The target is the bacterial FAD assembly factor SdhE: MSRFHNSYYKVLDLTDLKKKTLWQCRRGLWELDAILTPFVENHFQNLDINQQNLLIKLLSYEDIDIFDILVTKKQVDLDNEMTKLVNLILSKHLETTKESI

The starting antibody Fv, with its heavy (H:) and light (L:) chains each numbered sequentially, is: VH: EVQLLESGGGLVQPGGSLRLSCAASGFTVSDYYMSWVRQAPGKGLELVSDISKNPRSPATYYSDSVKDRFTISRDDSKNTLYLQMNSLRAEDTAVYYCTVNIDGYLAYWGQGTLVTVSS VL: DIQLTQSPSSLSASVGDRVTITCRASQSVDLVGLKSLHWYQQKPGKAPKLLIYRISILESGVPSRFSGSGSGTDFTLTISSLQPEDFATYYCQHSYLSIVTFGGGTKVEIK

Co-folded model of the target and the binder:
């Protein structure tokens, strides 16, 4: 693969992937939008590819399942890498909440 | 400038129907959660219905008092929120407010439209 | 579902008085820092107006004599020095899973 093609495709793919991921943050529950949309807008570009793929996987879940992962924390059957991503999402959300004060 | 203008209220007999409209300007209705809130004369505020901002298949919510009788919808081409009210009862008599729901709080309110259900 | 109980339901006060209104939730409303407790002011014949959101943040244009505080289940709205334009009904509000819940309201009247 040419270096130019890889660099150009990688930049466009990341930009398009971020836009697609932001679209997926539009949920049926306001709590999910409030946590997920700022995270993707501000931090998606700082995730490695595995974390980006895990985030896209998380967004493929039903709203009530995502709610039980992020808000109520009733879901405990998460693998270690998904748990790390969830904790990162919540830590960034809590930083934003402190700055609002 | 954000504006919400409700219309379609009036006097109706029990069992009748009305459609409320909320014309919005200064923002795109489908980009926000929107709510209908009502207030019976001399009473407090009550949620009627919500619609989410998912443009393909928006989630809707109805309070138990209106479920199966009222339908919330929006028309993106007209930037307008609707409340279809069927099988109206005297207990539905209220001022109906259109609101913009931002992160769980109701940031903007219309002036309200009065619905009176009376025989 | 969460119930919000406001107290008092009404009060009489004079201009210059300090007024405190309480909102009590049947369960904690502070899930993961969402701070979903808000206050509205409604004058007779007018639509409600957002006053305070996320417990303590004043909406743009709201005078600094208004303040909100609280955590868990107990929340207060305080008016440090009541003005003539502050005679109104005040509502607290919470949201959870698309359900918007209001308190019963507190009417603040001229003594």
């Amino acid at each position: 693969m040419s270096r130019f093609h890889n660099s150009y495709y990688k930049v466009l793919d990341l930009t398009d992937l971020k836009k697609k991921t932001l679209w997926q943050c539009r949920r049926g529950l306001w709590e999910l939008d409030a946590i997920l949309t700022p995270f993707v807008e501000n931090h998606f570009q700082n995730l490695d590819i595995n974390q980006q793929n895990l985030l896209i996987k998380l967004l493929s879940y039903e709203d009530i399942d995502i709610f039980d992962i992020l808000v109520t924390k009733k879901q405990v059957d998460l693998d270690n890498e998904m748990t790390k991503l969830v904790n990162l999402i919540l830590s960034k959300h809590l930083e934003t909440t402190k700055e609002s004060i | 400038e954000v504006q919400l203008l409700e219309s379609g209220g009036g006097l109706v007999q029990p069992g009748g129907s009305l459609r409320l409209s909320c014309a919005a300007s200064g923002f795109t209705v489908s980009d926000y959660y929107m709510s209908w809130v009502r207030q019976a004369p001399g009473k407090g505020l009550e949620l009627v219905s919500d619609i989410s901002k998912n443009p393909r298949s928006p989630a809707t919510y109805y309070s138990d008092s209106v479920k199966d009788r009222f339908t919330i919808s929006r028309d993106d081409s007209k930037n307008t929120l609707y409340l279809q009210m069927n099988s109206l009862r005297a207990e539905d008599t209220a001022v109906y407010y259109c609101t913009v729901n931002i992160d769980g709080y109701l940031a903007y309110w219309g002036q309200g439209t009065l619905v009176t259900v009376s025989s | 579902d969460i119930q919000l109980t406001q107290s008092p339901s009404s009060l009489s006060a004079s201009v210059g008085d300090r007024v405190t209104i309480t909102c009590r939730a049947s369960q904690s409303v502070d899930l993961v820092g969402l701070k979903s407790l808000h206050w509205y002011q409604q004058k007779p014949g007018k639509a409600p107006k957002l006053l305070i959101y996320r417990i303590s943040i004043l909406e743009s244009g709201v005078p600094s004599r208004f303040s909100g505080s609280g955590s868990g289940t107990d929340f207060t709205l305080t008016i440090s020095s009541l003005q003539p334009e502050d005679f109104a009904t005040y509502y607290c509000q919470h949201s959870y899973l698309s359900i918007v819940t209001f308190g019963g309201g507190t009417k603040v009247e001229i003594k």

Every structure and outcome below is a computational prediction, and nothing has been measured in the laboratory.

## Step 1: H:Y33D, H:D103W and L:R54L

The call on H:Y33D, H:D103W and L:R54L together is far worse predicted binding than for the starting design, which remains the reference. Originally, H:Tyr33 lies against the target's Gly28, Leu29, Trp30 and Asp33, H:Asp103 touches Trp30, and L:Arg54 hydrogen-bonds to Ser100. The variant cannot be placed reliably on SdhE, so its contacts are unknown and no single mutation can be blamed.

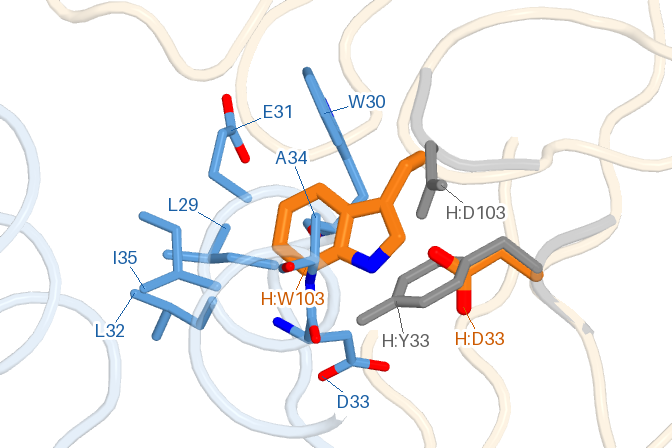
H:D103W and H:Y33D are overlaid on the reference pose near target Leu29 to Ile35, with old side chains gray, new ones orange and target residues blue. Only one of the repeated predictions is pictured each time, with dashes for its possible hydrogen bonds; the discussion ignores those that don't recur across predictions.

## Step 2: H:Y33F

The thing to know about H:Y33F is that it strengthens the predicted interaction, making this variant the reference. Phenylalanine gives up the tyrosine's hydrogen bonds to the target backbone at Arg27, Leu29 and Trp30, but still rests against Gly28, Leu29, Trp30 and Asp33. The ring appears to be what matters, and the hydroxyl may not repay the cost of its burial.

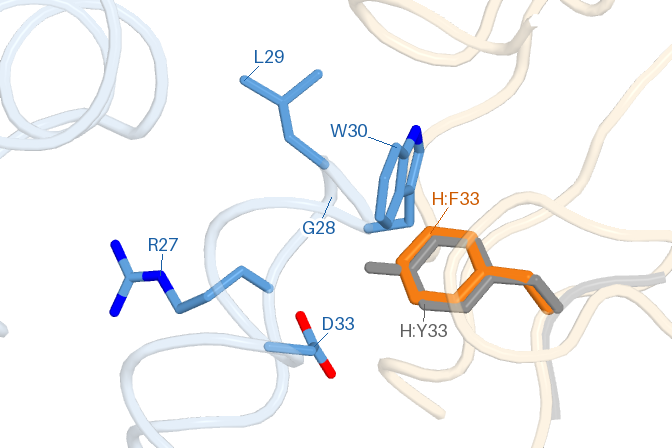
H:Y33F is shown with target Arg27, Gly28, Leu29, Trp30 and Asp33.

## Step 3: L:L34F and L:L97T

As a result of L:L34F and L:L97T, predicted affinity is gained, and both are carried forward. L:Phe34 keeps the leucine's contacts with target Trp30 and Glu31 and extends to Ala34, Ile35 and His93. L:Thr97 stays against Leu29 and Phe67, and its backbone now bonds to Trp30 as well as Glu31. These additions seem to outweigh lost contacts at L:Lys35 and L:Ser36, although the two mutations cannot be credited separately.

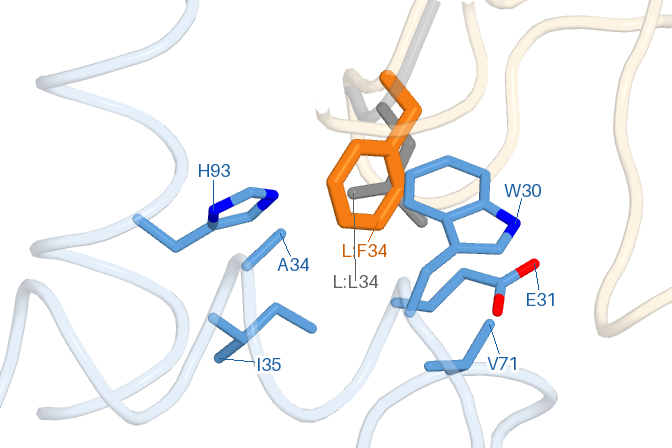
L:L34F is shown with target Trp30, Glu31, Ala34, Ile35 and His93.

## Step 4: H:P55V, H:A59Q and L:T97W

With H:P55V, H:A59Q and L:T97W, modelled binding comes out weaker than for the reference, which is retained. H:Val55 trades the proline's contact with target Trp23 for Arg26 and Arg27, and H:Gln59 adds a hydrogen bond to Asp63. L:Trp97 reaches Ile64 but loses the backbone bond to Trp30. Meanwhile, target Arg26 loses its bond to H:Ser30 and its packing with H:Lys53, suggesting that the new contacts displace more useful ones.

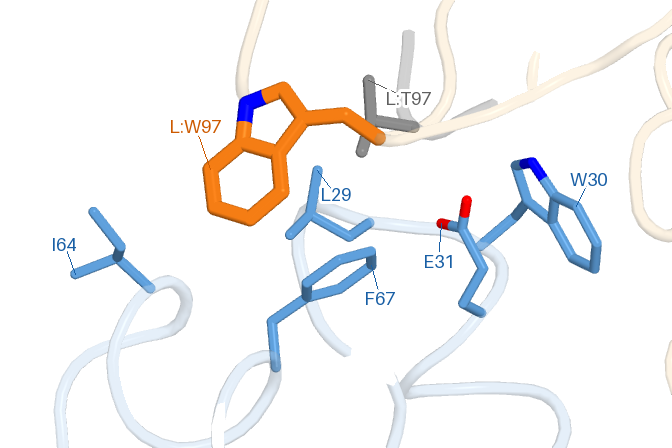
L:T97W is shown with target Leu29, Trp30, Glu31, Ile64 and Phe67.

## Step 5: H:D103Y

For H:D103Y, the computed call is far worse, and the reference stands. The aspartate touches only target Trp30, whereas tyrosine also meets Ala34 and hydrogen-bonds to Asp33. Other contacts form nearby, but H:Phe33 comes away from Leu29, L:Phe34 from Trp30 and L:Tyr96 from Phe67. In this background, the larger ring may fit only by disturbing the other aromatic residues.

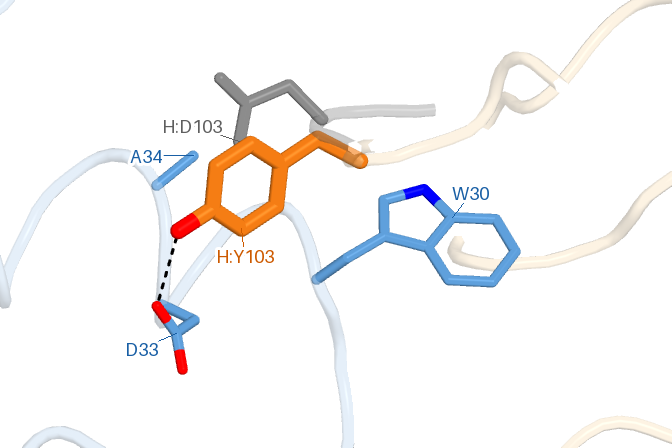
H:D103Y is shown with target Trp30, Asp33 and Ala34.

## Step 6: H:D31S

The main point about H:D31S is that it weakens the predicted interaction, so it is not kept. H:Asp31 forms a salt bridge with target Arg26, while the neutral serine finds no stable partner. H:Pro55 takes over from H:Lys53 in packing against Arg26, but this apparently cannot replace the charge pair.

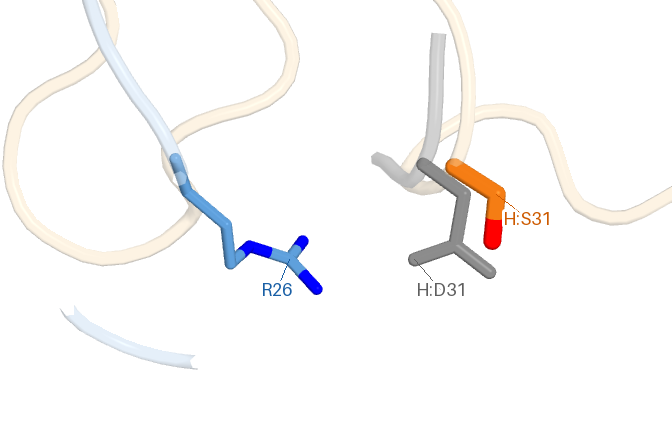
H:D31S is shown with target Arg26.

## Step 7: H:K53R

As a result of H:K53R, computed affinity rises, and the variant becomes the reference. Arginine preserves the salt bridge to target Asp33 and adds a hydrogen bond to Thr37. Its longer reach plausibly compensates for bringing a positive charge near Arg26, losing the backbone bond to that residue and loosening the contact of H:Asp103 with Trp30.

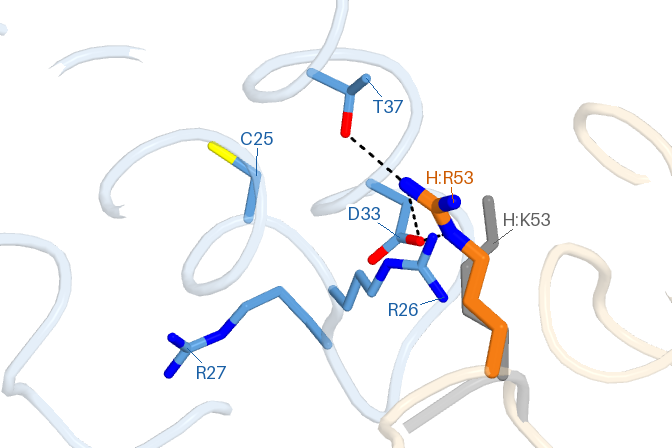
H:K53R is shown with target Arg26, Asp33 and Thr37.

## Step 8: H:D31T and L:T97L

With H:D31T and L:T97L, predicted binding comes out weaker than for the reference, and neither is adopted. H:Thr31 only grazes target Arg26, with no salt bridge, and the return to L:Leu97 removes the backbone bond to Trp30. H:Asp103 regains its contact with Trp30, seemingly without making up for these losses. The result agrees with step 6, though either mutation may contribute.

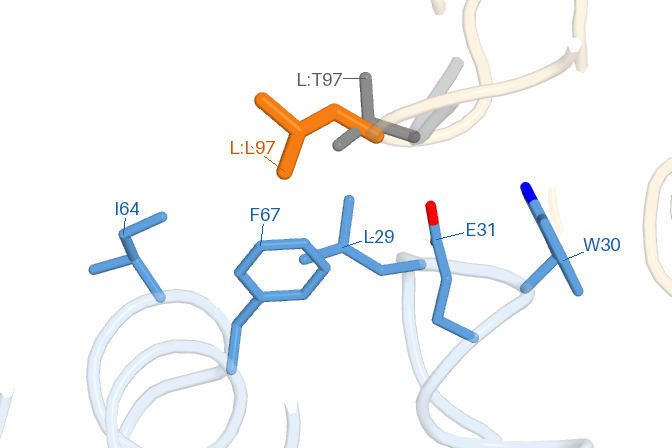
L:T97L is shown with target Leu29, Trp30, Glu31 and Phe67.

## Step 9: H:R56T, L:K35Y and L:I57T

The predicted call on H:R56T, L:K35Y and L:I57T is no appreciable difference, leaving the reference in place. None of the original residues engages the target firmly. Afterwards, H:Thr56 loses a faint contact with Trp23, L:Tyr35 lies against Ile101 and L:Thr57 brushes Ser100. These peripheral positions seem to contribute little.

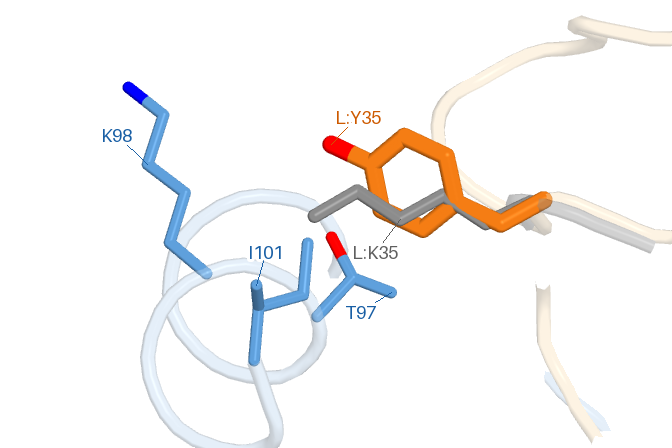
L:K35Y is shown with target Thr97, Lys98 and Ile101.

## Step 10: H:N54E, H:D103Y and L:S95A

The thing to know about H:N54E, H:D103Y and L:S95A is that together they strengthen the modelled interaction, and all three enter the reference. Where H:Asn54 only skims target Arg26 and Arg27, glutamate lies along Arg27 and hydrogen-bonds to the Gly28 backbone, despite the nearby negative charge of Asp63. L:Ala95 keeps the serine's contact with Trp30, and H:Arg53 gains a backbone bond to Arg26.

H:Tyr103 makes the same contacts with Trp30, Asp33 and Ala34 as in step 5, so these alone cannot explain the opposite outcome. H:Arg53, H:Glu54 or L:Ala95 may help accommodate the ring, or the accompanying mutations may simply outweigh its cost.

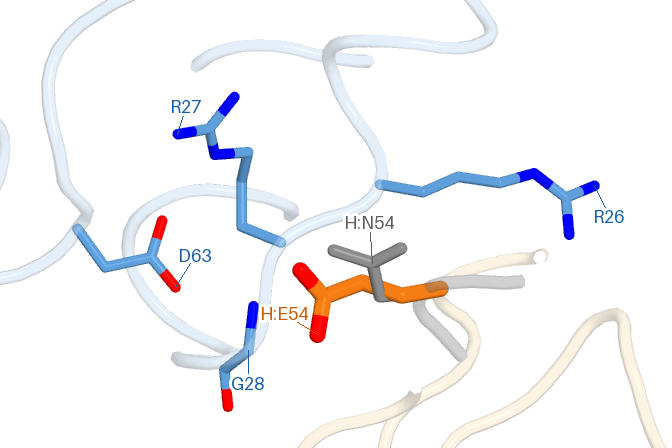
H:N54E is shown with target Arg26, Arg27, Gly28 and Asp63.

## Step 11: H:E54D and L:F34T

As a result of H:E54D and L:F34T, much predicted affinity is lost, and the reference is unchanged. The shorter H:Asp54 gives up target Arg27 and Gly28 and scarcely reaches Arg26, while L:Thr34 holds none of the phenylalanine's contacts. The antibody also shifts, and H:Arg53 no longer packs against Asp33, nor L:Leu31 against Val71. Side-chain reach probably matters, but the two effects cannot be separated.

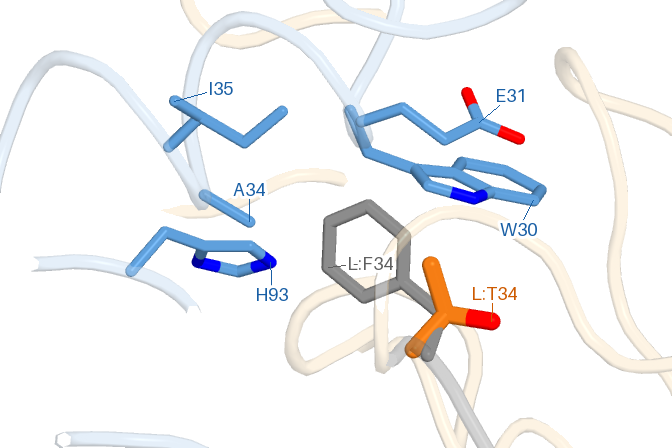
L:F34T is shown with target Trp30, Glu31, Ala34, Ile35 and His93.

## Step 12: H:S52W, H:Y103I and L:T97V

With H:S52W, H:Y103I and L:T97V, computed binding comes out far weaker than for the reference, and all three are discarded. Beforehand, H:Ser52 sits against target Gly28, H:Tyr103 bonds to Asp33, and L:Thr97 contacts Leu29 and Phe67. No dependable arrangement emerges for the variant. Crowding by tryptophan near Gly28 is plausible, but there are no contacts to confirm it.

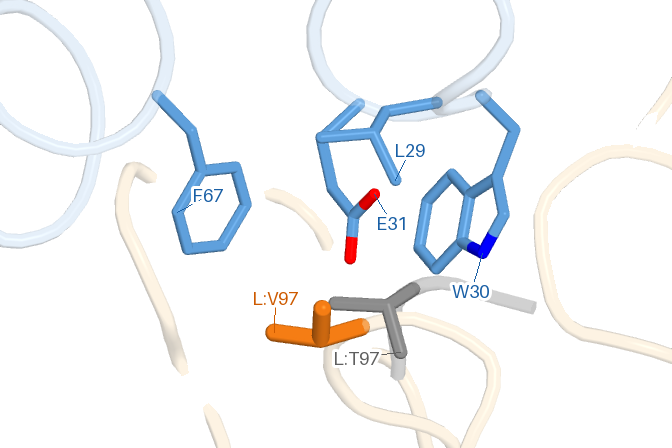
L:T97V is shown with target Leu29, Trp30, Glu31 and Phe67.

## Step 13: L:F34R

For L:F34R, the predicted call is far worse, so phenylalanine stays. Its ring covers target Trp30, Glu31, Ala34, Ile35 and His93, whereas the arginine variant has no well-defined position on SdhE. Although Glu31 could in principle pair with arginine, this largely nonpolar patch probably tolerates a charged side chain poorly.

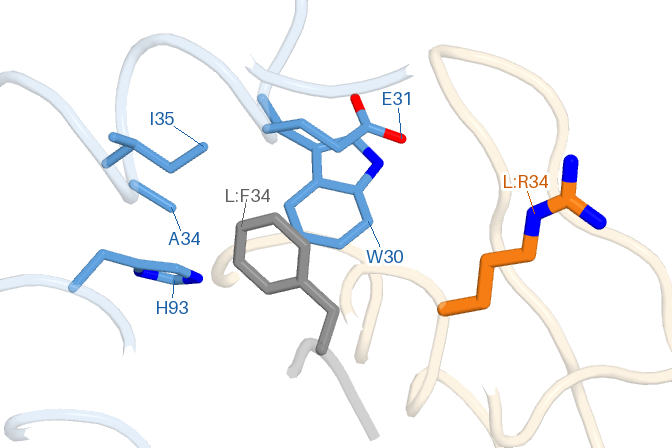
L:F34R is overlaid on the reference pose with target Trp30, Glu31, Ala34, Ile35 and His93.

## Step 14: L:V32A

The main point about L:V32A is that it leaves the predicted interaction essentially alone, and the reference keeps valine. Alanine preserves both the packing against target Val71 and the backbone hydrogen bond to His93, so the valine's extra methyl groups appear dispensable.

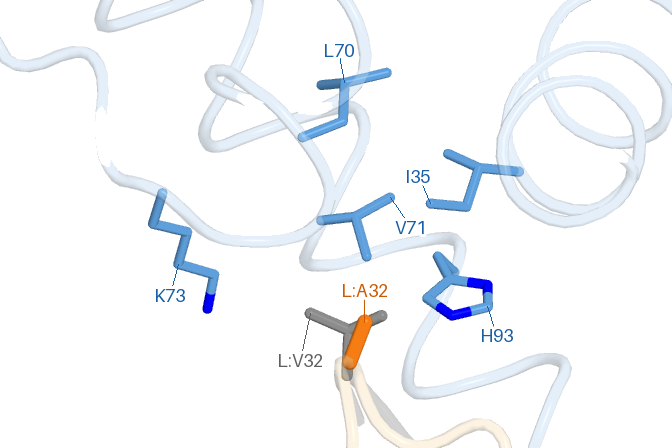
L:V32A is shown with target Ile35, Val71 and His93.

## Step 15: H:D31S, L:G33F and L:S36E

As a result of H:D31S, L:G33F and L:S36E, expected affinity falls sharply, and none is retained. The salt bridge to target Arg26 disappears again, and L:Glu36 lacks even the serine's marginal contact with Trp30. Where glycine lightly touches target Leu94 and Thr97, L:Phe33 engages Leu90 and His93. L:Phe34 gains Val71, but L:Leu31 and L:Val32 both lose it, and L:Val32 also loses its bond to His93. This rearrangement may compound the loss of the salt bridge.

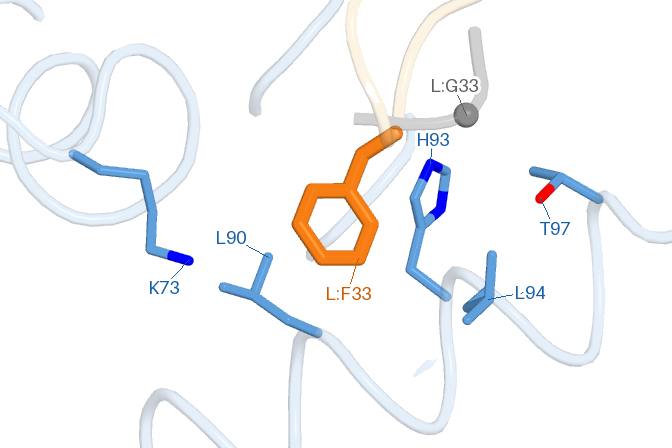
L:G33F is shown with target Leu90, His93, Leu94 and Thr97.

## The final design and the preferences of SdhE

The best design is the reference established in step 10: VH: EVQLLESGGGLVQPGGSLRLSCAASGFTVSDYFMSWVRQAPGKGLELVSDISREPRSPATYYSDSVKDRFTISRDDSKNTLYLQMNSLRAEDTAVYYCTVNIYGYLAYWGQGTLVTVSS VL: DIQLTQSPSSLSASVGDRVTITCRASQSVDLVGFKSLHWYQQKPGKAPKLLIYRISILESGVPSRFSGSGSGTDFTLTISSLQPEDFATYYCQHAYTSIVTFGGGTKVEIK

It carries H:Y33F, H:K53R, H:N54E, H:D103Y, L:L34F, L:S95A and L:L97T. Its interface is modelled with confidence, and its predicted binding is far better than that of the starting Fv.

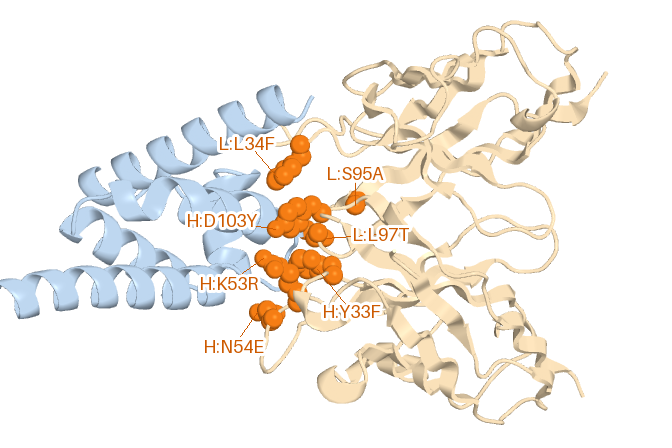
The final complex is shown with SdhE pale blue, the antibody pale orange and the side chains that differ from the start as orange spheres.

The predictions favor a binder that surrounds target Trp30 with aromatic rings. Phenylalanine is preferred to tyrosine at H:33, and at L:34 it spans the patch from Trp30 to Ile35 and His93. Threonine at L:97 accompanies backbone bonds to Trp30 and Glu31, though it is never tested alone. Tyrosine at H:103 is conditional, appearing in an improved design only alongside H:Arg53, H:Glu54 and L:Ala95.

Around this core, the predictions favor charged residues with sufficient reach: aspartate at H:31 for target Arg26, arginine at H:53 for Asp33 and Thr37, and probably glutamate at H:54 for Arg27 and Gly28. H:56, L:32, L:35 and L:57 seem tolerant of the replacements tried.

The clearest things to avoid are removing the charge at H:31 and placing arginine at L:34. Combined mutations also argue, less directly, against aspartate at H:33, shorter side chains at H:54 and L:34, and bulky rings at H:52, L:33 and L:97. Added contacts do not by themselves improve predicted binding, and each must be weighed against those it displaces.